The starting design was an antibody Fv directed against adenosylmethionine decarboxylase from Gammaproteobacteria, and it sat across a largely helical surface and the neighbouring loops. All structures and binding outcomes described here were computed, and none was measured experimentally.

Target: MMSKQKPSGVSSTDDYFLIKDGVEYSGAHLLIDLWGASRLDDRPYIEEVLKHCVTACHATLLHIHLHQFSESGGISGVAVLAESHISVHTWPERNYAAFDVFMCGAATPSNAPAVLNKAFRPSELKVKEVLRGYKEDG

Starting design: VH: QVQLVQSGAEVKKPGASVKVSCKASGYTFTGYDMEWVRQAPRQGLEWMGEIGRGSGNARLNQKFKDRVTMTRDTSTSTVYMELSSLRSEDTAVYYCARLDNETDLDYWGQGTLVTVSS VL: DIVMTQTPLSLSVTPGQPASISCRSSQSLDFSEEYTFLYWYLHKPGQPPQLLIYEASNRASGVPDRFSGSGSGTDFTLKISRVEAEDVGVYYCMQGLKIPPTFGGGTKVEIK

Numbering runs sequentially along each chain, and antibody residues are identified as heavy-chain or light-chain. Heavy-chain Asp33, Glu35 and Glu50 formed salt bridges with two arginines in target loops, Arg39 and Arg121. Light-chain CDR-L1 lay along the target helix bearing Asn111, Ala114 and Lys118, while heavy-chain CDR-H3 reached target His52, Val115 and Lys118. Each round compared one mutation with the parent sequence, the best design up to that point.

In the first round, heavy-chain Arg59Asn in CDR-H2 was predicted to be strongly deleterious. The arginine had hydrogen-bonded to target Ser38 and rested against target Arg121, despite their like charges. Asparagine may have been too short to do the same, although the variant could not be placed reliably on the target.

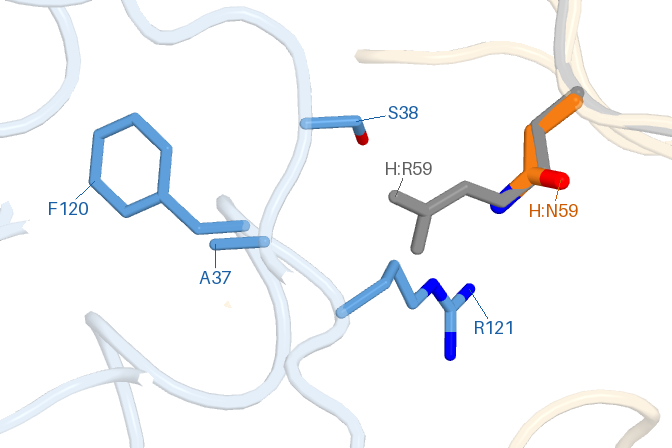
Heavy-chain Arg59Asn is overlaid on the parent pose near target Ala37, Ser38, Phe120 and Arg121, with the old side chain gray, the new one orange and target residues blue. Dashes in these pictures mark polar contacts in a single prediction; the description keeps to bonds found in a majority of the models.

Predicted affinity was far lower with heavy-chain Gly54Ala. This CDR-H2 glycine had only grazed target Asp42 and Tyr45, and the alanine variant had no dependable binding mode. The loop may have needed glycine's backbone freedom or lacked room for a methyl group.

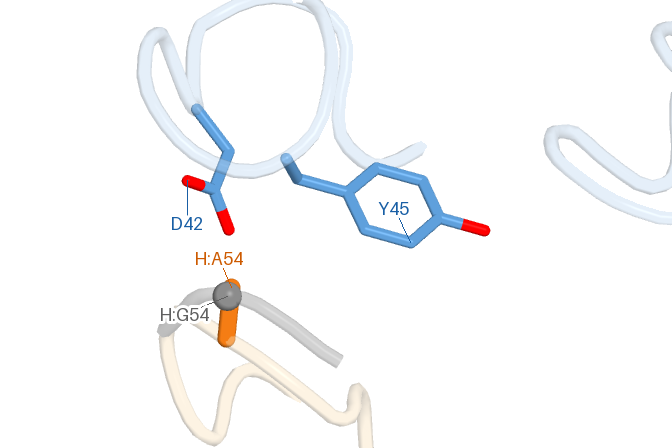
Heavy-chain Gly54Ala is shown beside target Asp42 and Tyr45.

At the next position, heavy-chain Ser55Ile was predicted to weaken binding greatly. Serine had hydrogen-bonded to target Asp42. Replacing its hydroxyl with a branched hydrocarbon plausibly deprived that carboxylate of a partner, but the new complex was too uncertain to interpret.

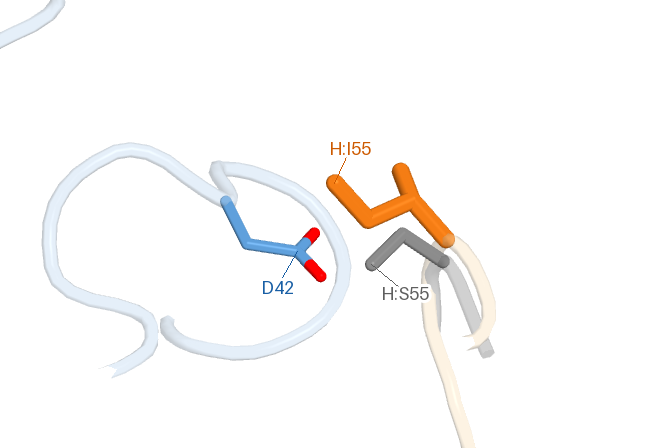
Heavy-chain Ser55Ile is overlaid on the parent pose beside target Asp42.

Light-chain Phe31Met, in CDR-L1, was predicted to be beneficial. Methionine covered the same patch as the ring had: target Pro113, Ala114, Asn117 and Leu125. The pose shifted, however, so that light-chain Ser32 and Glu34 gained hydrogen bonds to target Asn111, and heavy-chain Arg53 gained a salt bridge to target Glu48. A flexible nonpolar side chain may have preserved the packing while letting its neighbours settle. The mutation entered the parent sequence.

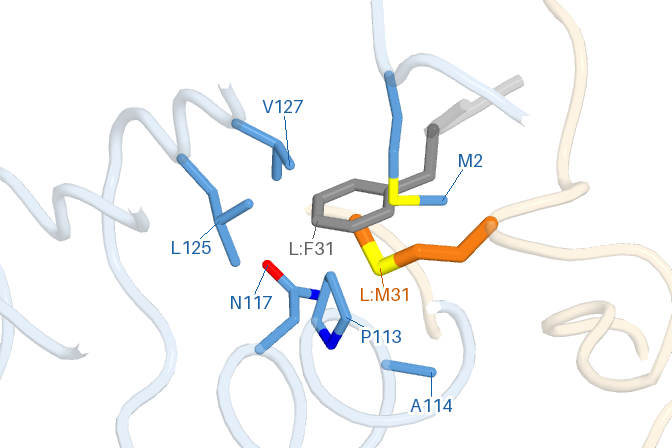
Light-chain Phe31Met is shown with target Pro113, Ala114, Asn117 and Leu125.

In the same loop, light-chain Tyr35Glu was inferior by the score. Tyrosine had lain against target Asn111 and Ala114; glutamate kept the Ala114 contact and formed a salt bridge with target Lys118. The polar contacts gained in the previous round disappeared, and the new ion pair apparently did not repay the overall cost.

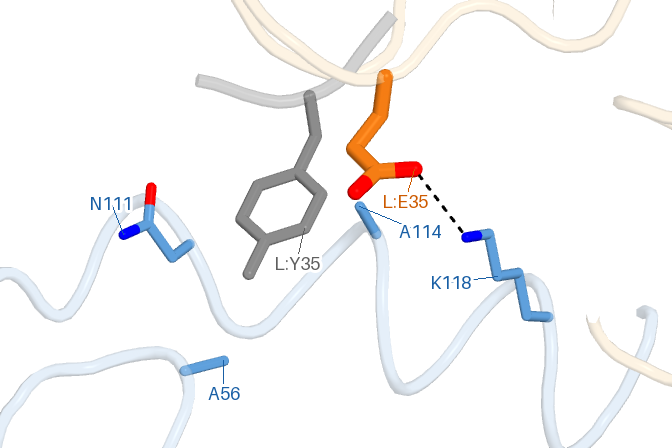
Light-chain Tyr35Glu is shown with target Ala56, Asn111, Ala114 and Lys118.

The shorter acid, light-chain Tyr35Asp, was predicted to be neutral and was not retained. It too exchanged packing against target Asn111 for a salt bridge to target Lys118, and light-chain Ser32 and Glu34 again lost their bonds to Asn111. The contacts did not clearly explain why the two acids fared differently.

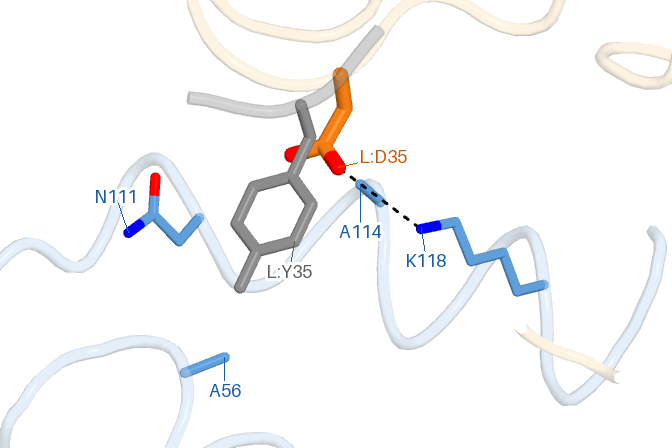
Light-chain Tyr35Asp appears among target Ala56, Asn111, Ala114 and Lys118.

Heavy-chain Arg59Trp gave a much lower predicted affinity. In the parent sequence, arginine hydrogen-bonded to target Ser38 and the backbone of target Arg121, and also packed against the latter residue. No trustworthy pose emerged with tryptophan, suggesting that a rigid ring could not stand in for a long, flexible hydrogen-bond donor.

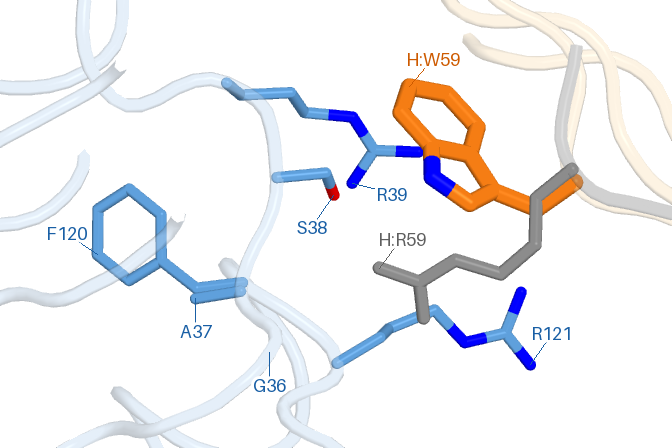
Heavy-chain Arg59Trp is overlaid on the parent pose near target Ser38, Arg39 and Arg121.

In CDR-H3, heavy-chain Asp104Gln left predicted affinity about the same. Aspartate had formed a salt bridge with target Lys118, whereas glutamine found no lasting partner. Ion pairs elsewhere were both lost and gained, and a new one between heavy-chain Asp33 and target Arg121 may have helped to compensate. The parent sequence stood.

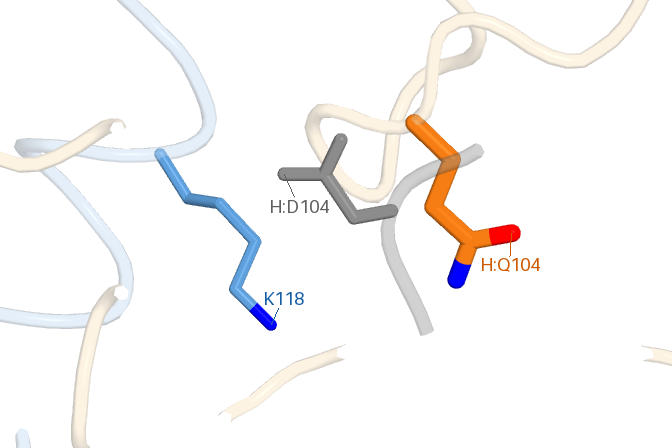
Heavy-chain Asp104Gln is shown beside target Lys118.

Light-chain Tyr35Trp was predicted to weaken binding. The larger ring still met target Asn111 and Ala114, and it added packing against target Lys4 and a hydrogen bond to the backbone of target Ser110. Yet the pose moved, and the losses included the bond from heavy-chain Arg59 to the target Arg121 backbone. Accommodating the indole may have cost more than its contacts returned.

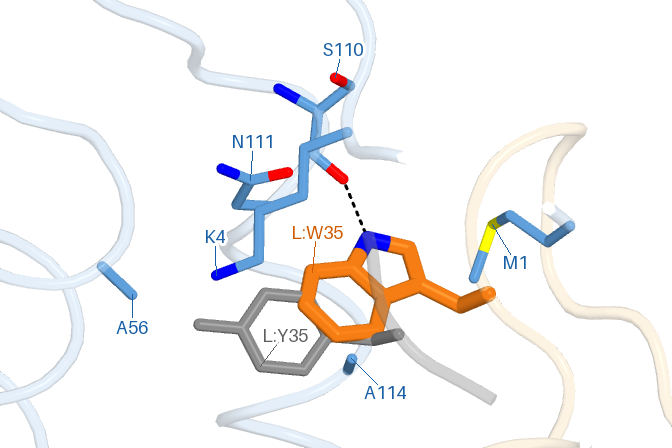
Light-chain Tyr35Trp is shown with target Lys4, Ser110, Asn111 and Ala114.

Heavy-chain Asp104Ile was predicted to be neutral and was not carried forward. Isoleucine made no persistent target contact, but heavy-chain Glu102 took over the salt bridge to target Lys118. Together with the glutamine variant, this suggested that the aspartate was dispensable in this parent sequence.

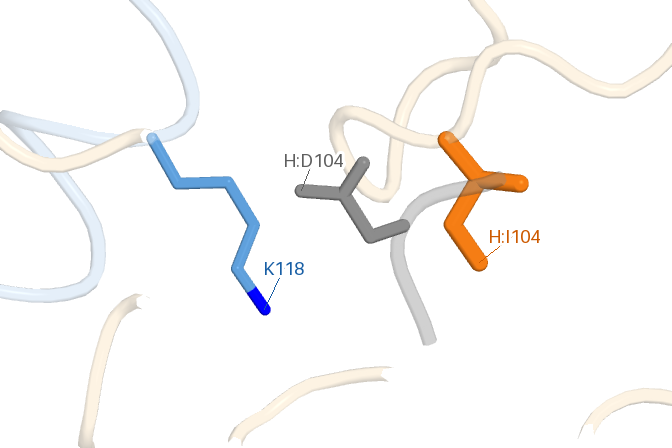
Heavy-chain Asp104Ile appears next to target Lys118.

Heavy-chain Leu99Phe, also in CDR-H3, was predicted to strengthen binding. Leucine had scarcely reached target Arg121, whereas phenylalanine packed against both Arg121 and target Lys118. The backbone of light-chain Gly96 also gained a hydrogen bond to that lysine. Lysine and arginine carry their charges on long hydrocarbon stems, which probably offered a good surface for the ring. This variant became the parent sequence.

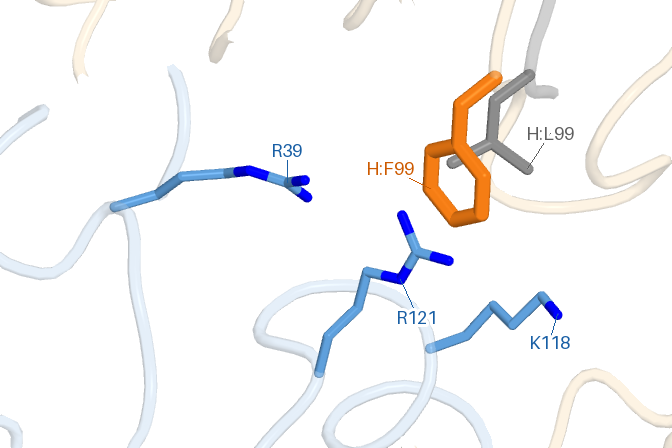
Heavy-chain Leu99Phe is shown with target Arg39, Lys118 and Arg121.

Predicted affinity was lower with heavy-chain Arg59Leu. Leucine preserved the packing against target Arg121 but lost arginine's hydrogen bonds to target Ser38 and the backbones of target Gly36 and Arg121. Considered alongside asparagine and tryptophan, it implied that the position needed both reach and hydrogen-bond donors.

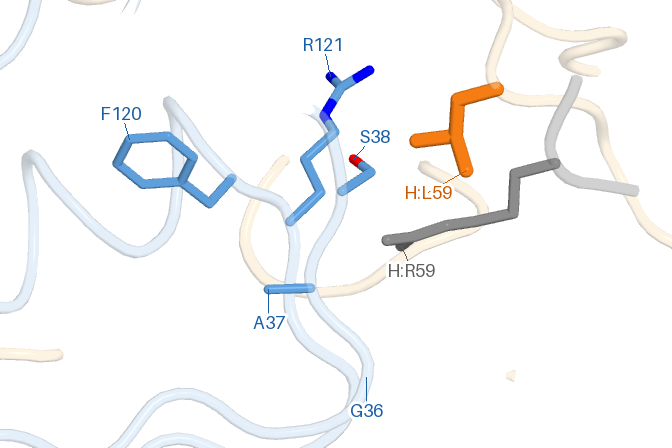
Heavy-chain Arg59Leu is shown with target Gly36, Ser38 and Arg121.

Light-chain Tyr35Phe was about level with the parent sequence by the score. Phenylalanine kept the contacts with target Asn111 and Ala114 and also touched target Ala56 and Val115. The hydroxyl therefore seemed to contribute little, but removing it brought no clear advantage, and tyrosine stayed.

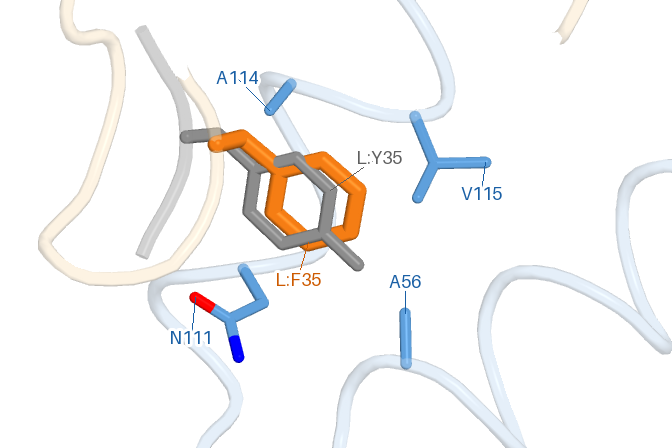
Light-chain Tyr35Phe appears among target Ala56, Asn111, Ala114 and Val115.

The adjacent CDR-L1 mutation, light-chain Glu34Thr, was predicted to be deleterious. Glutamate had hydrogen-bonded to target His58 and Asn111, while threonine, probably too short to span the gap, merely brushed Asn111. Farther away, target Lys118 lost contacts with heavy-chain Phe99 and Asp104, though it gained a salt bridge to light-chain Glu55.

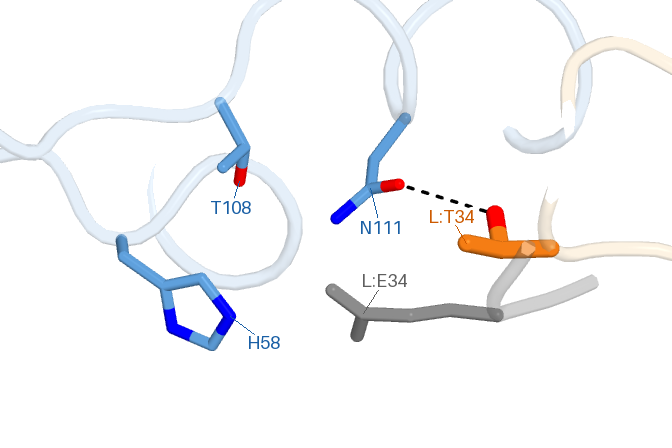
Light-chain Glu34Thr is shown with target His58, Thr108 and Asn111.

Light-chain Glu34His was far inferior by the score. Histidine likewise lost glutamate's hydrogen bonds and hardly met target Asn111. The bonds from light-chain Ser32 to Asn111 and from light-chain Gly96 to target Lys118 also vanished. Both substitutions suggested that polarity alone could not replace a carboxylate on a long side chain.

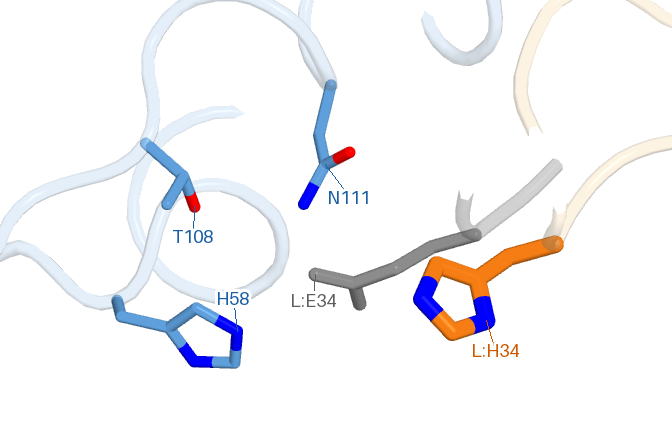
Light-chain Glu34His appears beside target His58, Thr108 and Asn111.

Back in CDR-H2, heavy-chain Arg53Ile gave a higher predicted affinity. Arginine had leaned on target Tyr45 but held its positive charge close to target Arg39. Isoleucine made no stable contact with the target, so the gain most likely came from relieving repulsion. The mutation was added to the parent sequence.

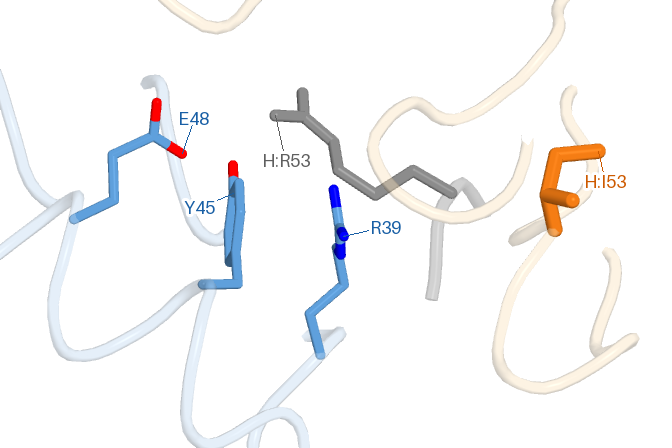
Heavy-chain Arg53Ile is shown with target Arg39, Tyr45 and Glu48.

Heavy-chain Asn101Leu, in CDR-H3, was predicted to weaken binding. Asparagine had hydrogen-bonded to target Tyr45 and rested against target Ala119. Leucine packed more widely, against target His52, Lys118 and Ala119, but could not form that bond. In this partly polar site, the amide was apparently worth more than extra hydrocarbon.

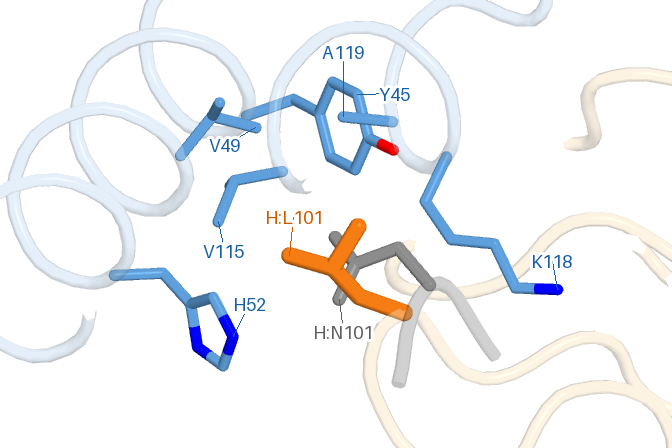
Heavy-chain Asn101Leu is shown with target Tyr45, His52, Lys118 and Ala119.

The best design overall combined light-chain Phe31Met with heavy-chain Leu99Phe and Arg53Ile. It was far superior to the starting design by the score, and its interface was predicted with confidence.

Final design: VH: QVQLVQSGAEVKKPGASVKVSCKASGYTFTGYDMEWVRQAPRQGLEWMGEIGIGSGNARLNQKFKDRVTMTRDTSTSTVYMELSSLRSEDTAVYYCARFDNETDLDYWGQGTLVTVSS VL: DIVMTQTPLSLSVTPGQPASISCRSSQSLDMSEEYTFLYWYLHKPGQPPQLLIYEASNRASGVPDRFSGSGSGTDFTLKISRVEAEDVGVYYCMQGLKIPPTFGGGTKVEIK

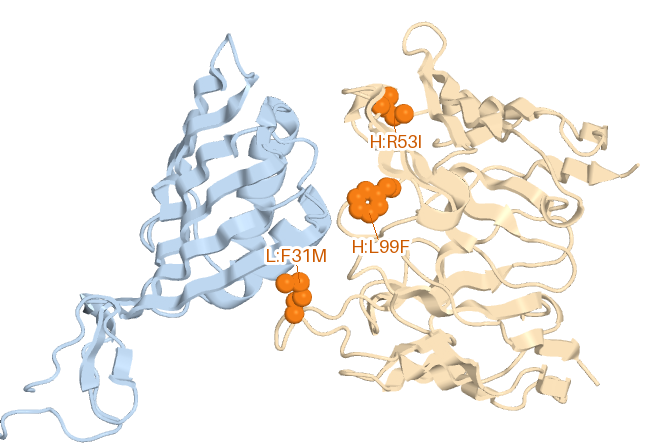
The whole final complex is shown with the target pale blue, the antibody pale orange and the side chains that differ from the start as orange spheres.

For this target, the predictions favored a binder that met its basic residues with both charge and packing. Heavy-chain Asp33 paired with target Arg39, and heavy-chain Glu35 and Glu50 with target Arg121, although these acids were never varied. An aromatic ring at heavy-chain 99 suited target Lys118 and Arg121. Along the target helix, the favored residues were a flexible, nonpolar methionine at light-chain 31 and a glutamate at light-chain 34 that could reach target His58 and Asn111. The models also preferred to keep heavy-chain Gly54 and Ser55 as small residues, Arg59 as a long donor and Asn101 as a polar amide. Light-chain 35 accepted tyrosine, phenylalanine or aspartate, and heavy-chain 104 tolerated losing its charge when tested.

The predictions argued against a positive charge at heavy-chain 53 near target Arg39, against tryptophan or glutamate at light-chain 35, and against trading the hydrogen bonds of heavy-chain 55, 59 or 101 for nonpolar bulk.